Engineer: The site on human FDXACB1 combines helices bearing charged and hydrophobic side chains with a strand edge, so a nanobody must cover greasy patches while satisfying the polar groups it buries.

The target sequence is: LYPPCYVHDVSFWIDQKKGFDELEFHTVARAVSQDTIISIQFLSRFQHPKTQQVSLCYRLTYQTCDKALTQQQVASMQSQFRKEIQQHLYVIPR

The starting nanobody is: QVQLQESGGGLVQPGGSLRLSCAASGFTFSSYAMYWVRQAPEKGLEWVSRISSSGSTIYYKDSVKGRFTVSRDNAKNTLYLQMNSLKPEDAAQYYCARDTYTYTYEGSVRTATWTFQYRGQGTQVTVSS

This is the structural model for those sequences.
């Protein structure tokens, strides 16, 4: 049997004037999850037709080889990740 | 060509300290985030610490937090790791690595995979009583 995978999406509004640093986004994900996030997929870009605000959506896959993850551990990592990207990347979660 | 050379490893007793250095050349060091990674017997590469290109953002693996301090000197193209309160489980070959992701695309979806392809030869840290 393969170790379980957990998949969580994150969506957020970006600050178009400051820009979005995707490399830092990946770095934050890696650091907060302690290498548990094994892939990050960019899913979509949405521009609100009235406000022109831009949101991005990414999918994070959590898995390890050396110990089992629980859904609670993954949820905690996802919650911390959402908090960290607000601080470091100036995004607003959706 | 990217060149990274680690130094400062050695044998210490539990509770001891070591300071690792990594000399970088062949790329604009100040433009890249850098990692310390380690490889112990029977394990793959394990991330230890990350420092942003400017040095303003720093992350540590939970197992070393509070004991290890990463720093960089962009004028000297050098990365450092101060290791205090060393434990037997810290024994490993330590590498500095440039932060790199490989992207693949499937339609409008892109997937990033993190790699440590740019790393030095490593420096051995041994902790024994």
């Amino acid at each position: 049997l393969y170790p379980p995978c957990y998949v969580h999406d994150v969506s957020f509004w970006i600050d178009q004037k400051k820009g979005f640093d995707e490399l830092e986004f990946h770095t934050v994900a890696r650091a907060v999850s302690q290498d548990t996030i094994i892939s990050i997929q960019f899913l979509s870009r949405f521009q609100h037709p009235k406000t022109q605000q831009v949101s991005l959506c990414y999918r994070l896959t959590y898995q390890t080889c050396d110990k089992a993850l629980t859904q609670q551990q993954v949820a905690s990592m996802q919650s911390q990740f959402r908090k960290e990207i607000q601080q470091h990347l100036y995004v607003i979660p959706r | 060509q990217v060149q990274l050379q680690e130094s400062g490893g050695g044998l210490v007793q539990p509770g001891g300290s070591l300071r690792l250095s990594c000399a970088a050349s062949g790329f604009t060091f100040s433009s890249y985030a850098m990692y310390w990674v380690r490889q112990a017997p029977e394990k793959g590469l394990e991330w230890v610490s990350r420092i942003s290109s400017s040095g303003s953002t720093i992350y540590y693996k939970d197992s070393v937090k509070g004991r290890f301090t990463v720093s960089r000197d962009n004028a000297k193209n050098t990365l450092y790791l101060q290791m205090n309160s060393l434990k037997p489980e810290d024994a490993a070959q330590y590498y500095c690595a440039r932060d790199t992701y490989t992207y693949t695309y499937e339609g409008s979806v892109r997937t990033a995979t993190w790699t440590f392809q740019y790393r030095g030869q490593g420096t051995q840290v041994t902790v024994s009583s």

Analyst: All structures and binding effects here come from a model, so experiments might show something different. Numbering runs sequentially along each chain and follows no antibody scheme.

Engineer: The first step is Y101L+V109L in CDR3. The starting design has no reliable placement on the target, so neither residue has assignable contacts. Does this impair binding?

Analyst: No, predicted binding is equally poor. The leucine variant also finds no convincing position, and the start remains the incumbent, our best design so far.

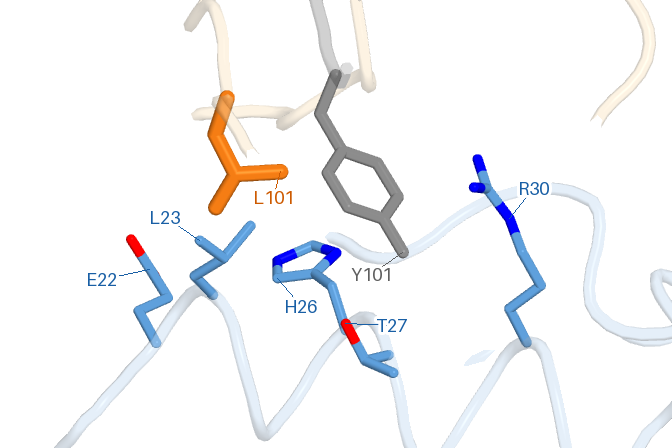
Y101L is shown with the old side chain gray, the new one orange, and target residues, including Leu23, His26 and Arg30, blue. The close-ups each come from a single predicted structure, whose polar contacts are dashed; a bond that most other predictions lack is treated as absent in the text.

Engineer: What happens if we go with R50T+S52N in CDR2, again with no contacts to start from?

Analyst: Predicted binding improves greatly, making this the incumbent. Asn52 hydrogen-bonds to and rests against target Glu24, while Thr50 grazes target Thr27 and Ala31. Removing a long cation near target Arg30 may let the helix approach, but either substitution could be responsible.

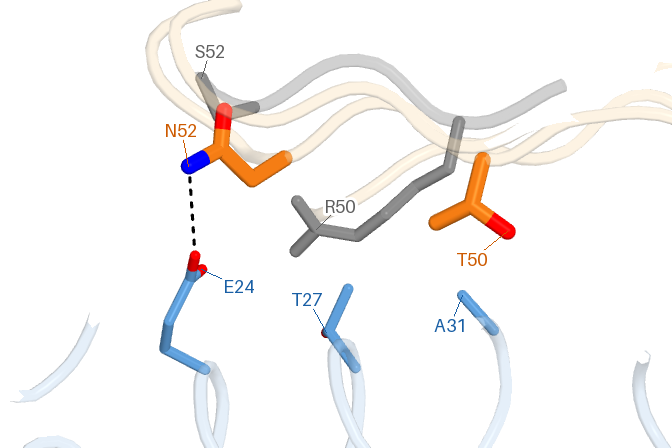
R50T+S52N is shown with target Glu24, Thr27 and Ala31.

Engineer: N52S+S54R+T115S replaces that partner of target Glu24 and two residues without stable contacts. Is it true, as my colleague thinks, that it binds more poorly?

Analyst: Yes, slightly, in the prediction. Ser52 only brushes target Glu24, and Arg54 and Ser115 find no lasting partner. Serine's shorter reach may explain the dip.

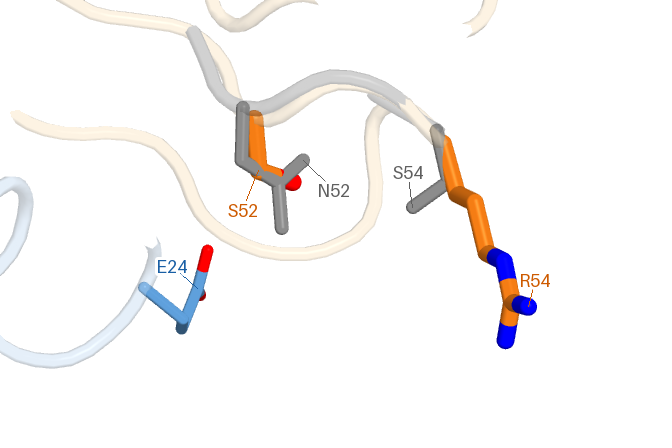
N52S+S54R is shown with target Glu24.

Engineer: Thr50 lightly touches the target helix, and Asn52 bonds to it. Does T50L+N52S impair binding?

Analyst: Probably, according to the model, so the incumbent stays. Leu50 lies against target Thr27, Arg30 and Ala31, and binder Ser52, Ser54 and Ser56 hydrogen-bond to target Glu24. However, binder Tyr35, Trp47 and Tyr59 lose packing on the helix, suggesting that the new contacts displace useful aromatic ones.

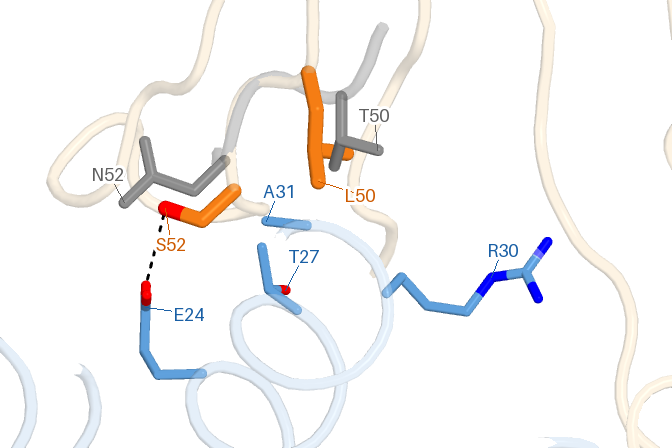
T50L+N52S is shown with target Glu24, Thr27, Arg30 and Ala31.

Engineer: Framework Lys61 skims target Gln34. What happens if we change it along with Asn52 and Thr115, in N52S+K61E+T115S?

Analyst: Predicted binding gets far weaker, and no reliable complex remains. The two serines appear in an earlier, much milder setback, so suspicion falls on Glu61, perhaps repelled by target Asp35. It is not tested alone, though.

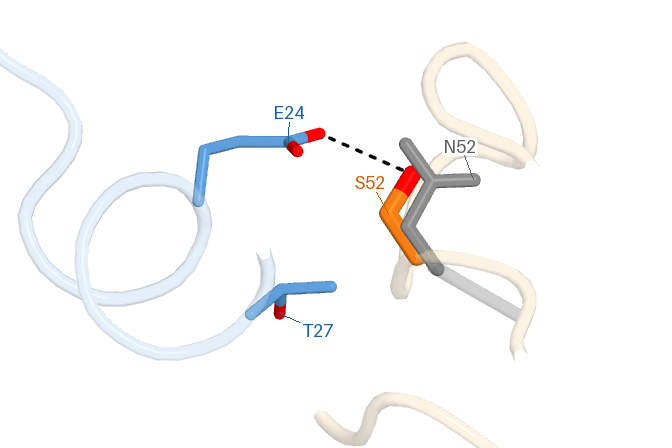
N52S is shown with target Glu24 and Thr27.

Engineer: K61A+F116Y changes that lysine and CDR3 Phe116, which hardly reaches target Arg30 and Asp35. My colleague expects poorer binding. Do you agree?

Analyst: No, it is predicted to bind more strongly and becomes the incumbent. Tyr116 hydrogen-bonds to both target residues, while Ala61 still skims target Gln34. The added hydroxyl plausibly suits this charged patch, although removing the lysine may contribute.

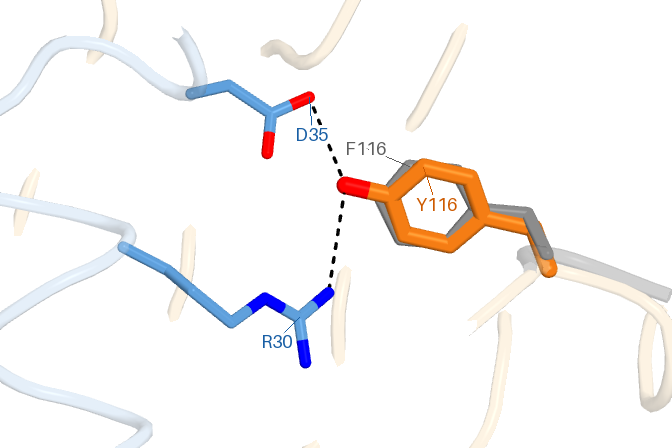
F116Y is shown with target Arg30 and Asp35.

Engineer: Binder Ser53, Ser54 and Thr100 have no persistent target contacts. Does S53R+S54G+T100I impair binding?

Analyst: No, modelled binding is about the same, and the incumbent stays. Arg53 forms a salt bridge with target Asp21, but binder Tyr101 and Tyr103 lose packing on target Arg30 and His26, respectively. Gains and losses may cancel.

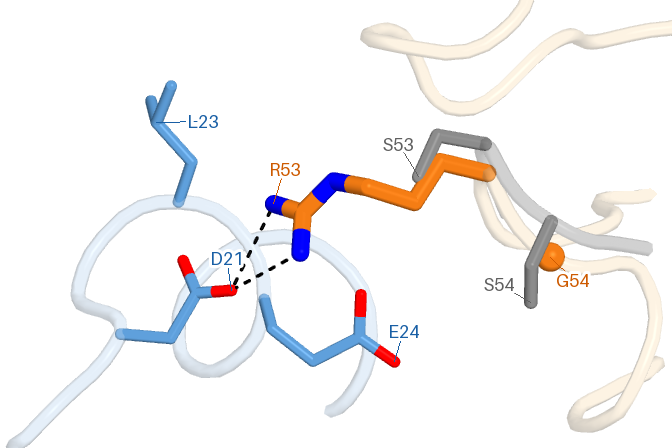
S53R+S54G is shown with target Asp21, Leu23 and Glu24.

Engineer: What happens with S54G alone, at that unengaged serine?

Analyst: Predicted binding is roughly unchanged, so it is not kept. Gly54 also lacks a partner, and new packing of binder Asn52 and Thr57 on target Glu24 brings no evident benefit.

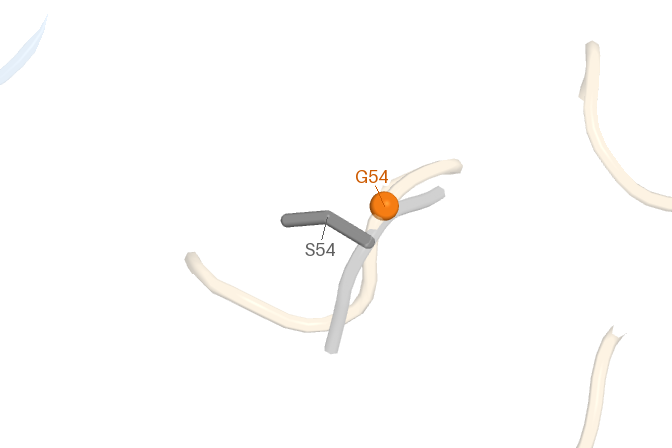
S54G is shown with no target residue near enough to draw.

Engineer: A33T+S53R+S54G+T100I adds to the earlier trio a change at CDR1 Ala33, which grazes target Thr27. Is my colleague's guess of poorer binding borne out?

Analyst: No, computed binding is comparable, and the incumbent holds. Thr33 touches just as lightly, and Arg53 again pairs with target Asp21. Hydrogen bonds appear to target Gln34 and His26, perhaps offset by the same lost tyrosine packing.

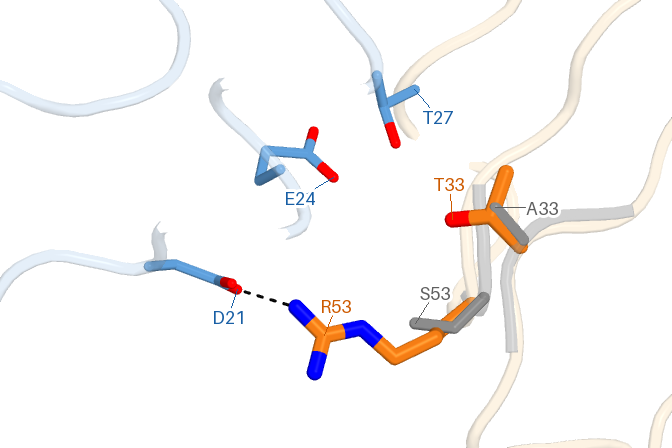
A33T+S53R is shown with target Asp21, Glu24 and Thr27.

Engineer: Does just A33T+S53R, at the grazing alanine and the free serine, impair binding?

Analyst: No, predicted binding is left intact but no better, so neither is kept. Thr33 hydrogen-bonds to target Thr27, and Arg53 forms salt bridges with target Asp21 and Glu24. Such bonds may only repay the cost of shedding water.

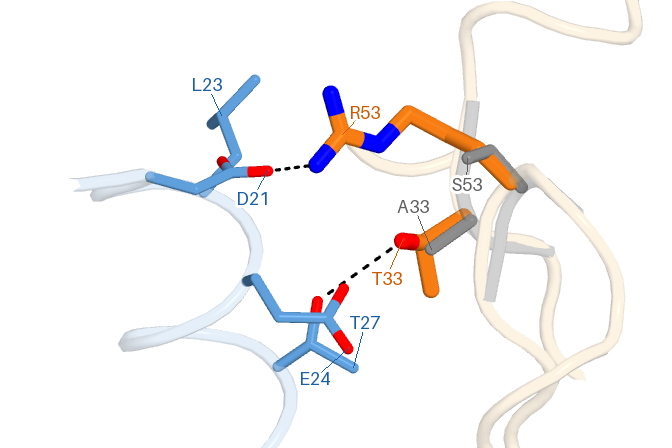
A33T+S53R is shown with target Asp21, Leu23, Glu24 and Thr27.

Engineer: CDR3 Trp114 lies across target Arg30 and Ile37 through Ile40. What happens with W114I?

Analyst: Binding gets far weaker in the model. Ile114 makes a backbone hydrogen bond with target Ile38 but no longer covers target Ser39 and Ile40, and binder Asn52 loses its bond to target Glu24. Isoleucine apparently cannot replace the broad indole ring.

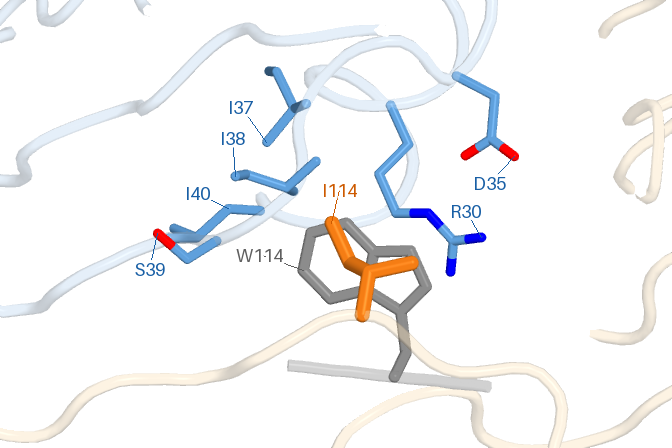
W114I is shown with target Arg30, Asp35 and Ile37 through Ile40.

Engineer: CDR2 Thr57 packs against and hydrogen-bonds to target His88, while CDR3 Thr100 and Glu106 lack regular partners. My colleague thinks T57I+T100V+E106T binds more poorly. What is your opinion?

Analyst: It is predicted to bind slightly more strongly and becomes the incumbent. Ile57 keeps the packing without the hydrogen bond, and Val100 and Thr106 remain unengaged. A nonpolar side chain may suit the histidine ring, but the three effects cannot be separated.

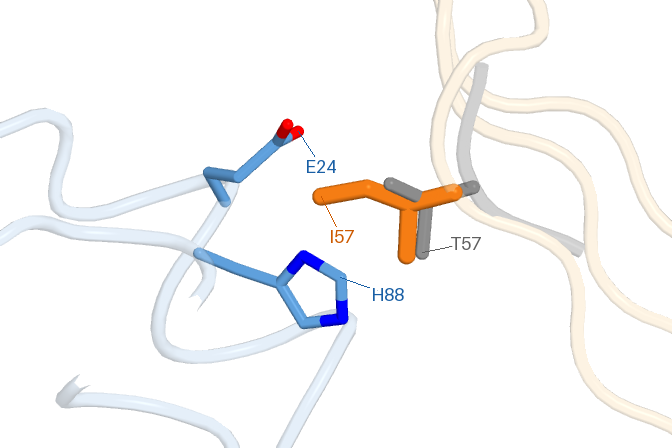
T57I is shown with target Glu24 and His88.

Engineer: CDR3 Ala112 shares a backbone hydrogen bond with target Ile40. Does A112W impair binding?

Analyst: Yes, predicted binding is impaired. Trp112 keeps that bond and reaches target Glu22, His26 and Phe42, but binder Arg110 loses its salt bridge to target Glu22, and binder Tyr101 leaves target Leu23. The ring seems to crowd its neighbours.

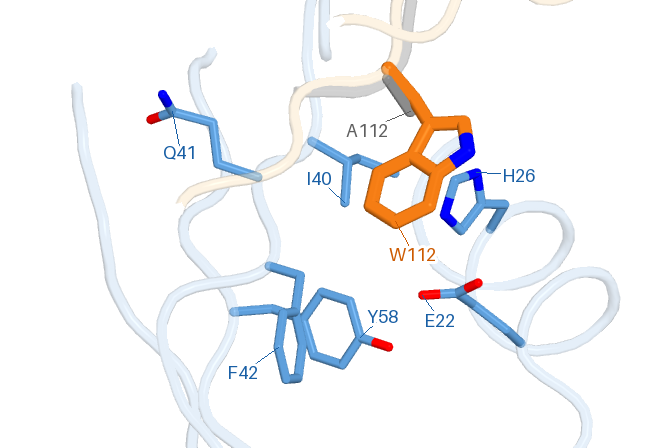
A112W is shown with target residues including Glu22, His26, Ile40 and Phe42.

Engineer: What happens with A33L, where alanine just reaches target Thr27?

Analyst: Modelled binding gets weaker. Leu33 packs against that threonine and other contacts appear, but binder Tyr116 loses its hydrogen bond to target Asp35. The extra bulk may shift the interface, and the incumbent stays.

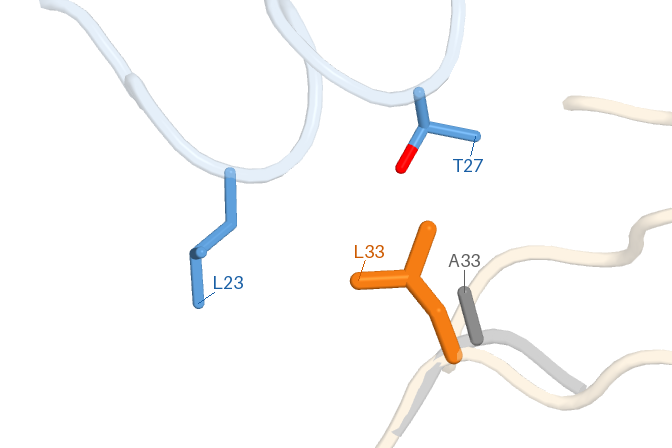
A33L is shown with target Leu23 and Thr27.

Engineer: Which design is best overall?

Analyst: The one carrying R50T+S52N+T57I+K61A+T100V+E106T+F116Y, which has a confidently modelled interface and far better predicted binding than the start.

Its sequence is: QVQLQESGGGLVQPGGSLRLSCAASGFTFSSYAMYWVRQAPEKGLEWVSTINSSGSIIYYADSVKGRFTVSRDNAKNTLYLQMNSLKPEDAAQYYCARDVYTYTYTGSVRTATWTYQYRGQGTQVTVSS

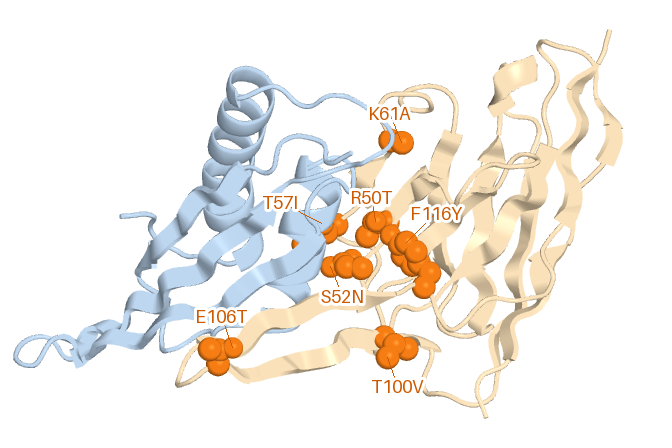
The final complex shows the target in pale blue and the binder in pale orange, with side chains that differ from the start as orange spheres.

Engineer: So what does this target want from a binder?

Analyst: The predictions favor a CDR3 that pairs with the strand edge, with binder Arg110 and Ala112 bonding backbone to backbone with target Phe42 and Ile40. Position 112 does better small, and 114 as a broad aromatic. Binder Tyr35, Asp99 and Tyr101 surround target Arg30 with polar groups, while binder Trp47, Tyr59 and Tyr103 lay rings along its helix.

The favored design also has threonine at 50, asparagine at 52 for target Glu24, a nonpolar 57 for target His88, a neutral 61, and tyrosine at 116 for target Asp35, though none of these is tested alone. The predictions discourage bulk at 33 and 112, probably leucine at 50, and possibly an acid at 61. Extra salt bridges from 53 bring no clear gain, and added contacts tend not to pay when they displace existing packing or polar bonds.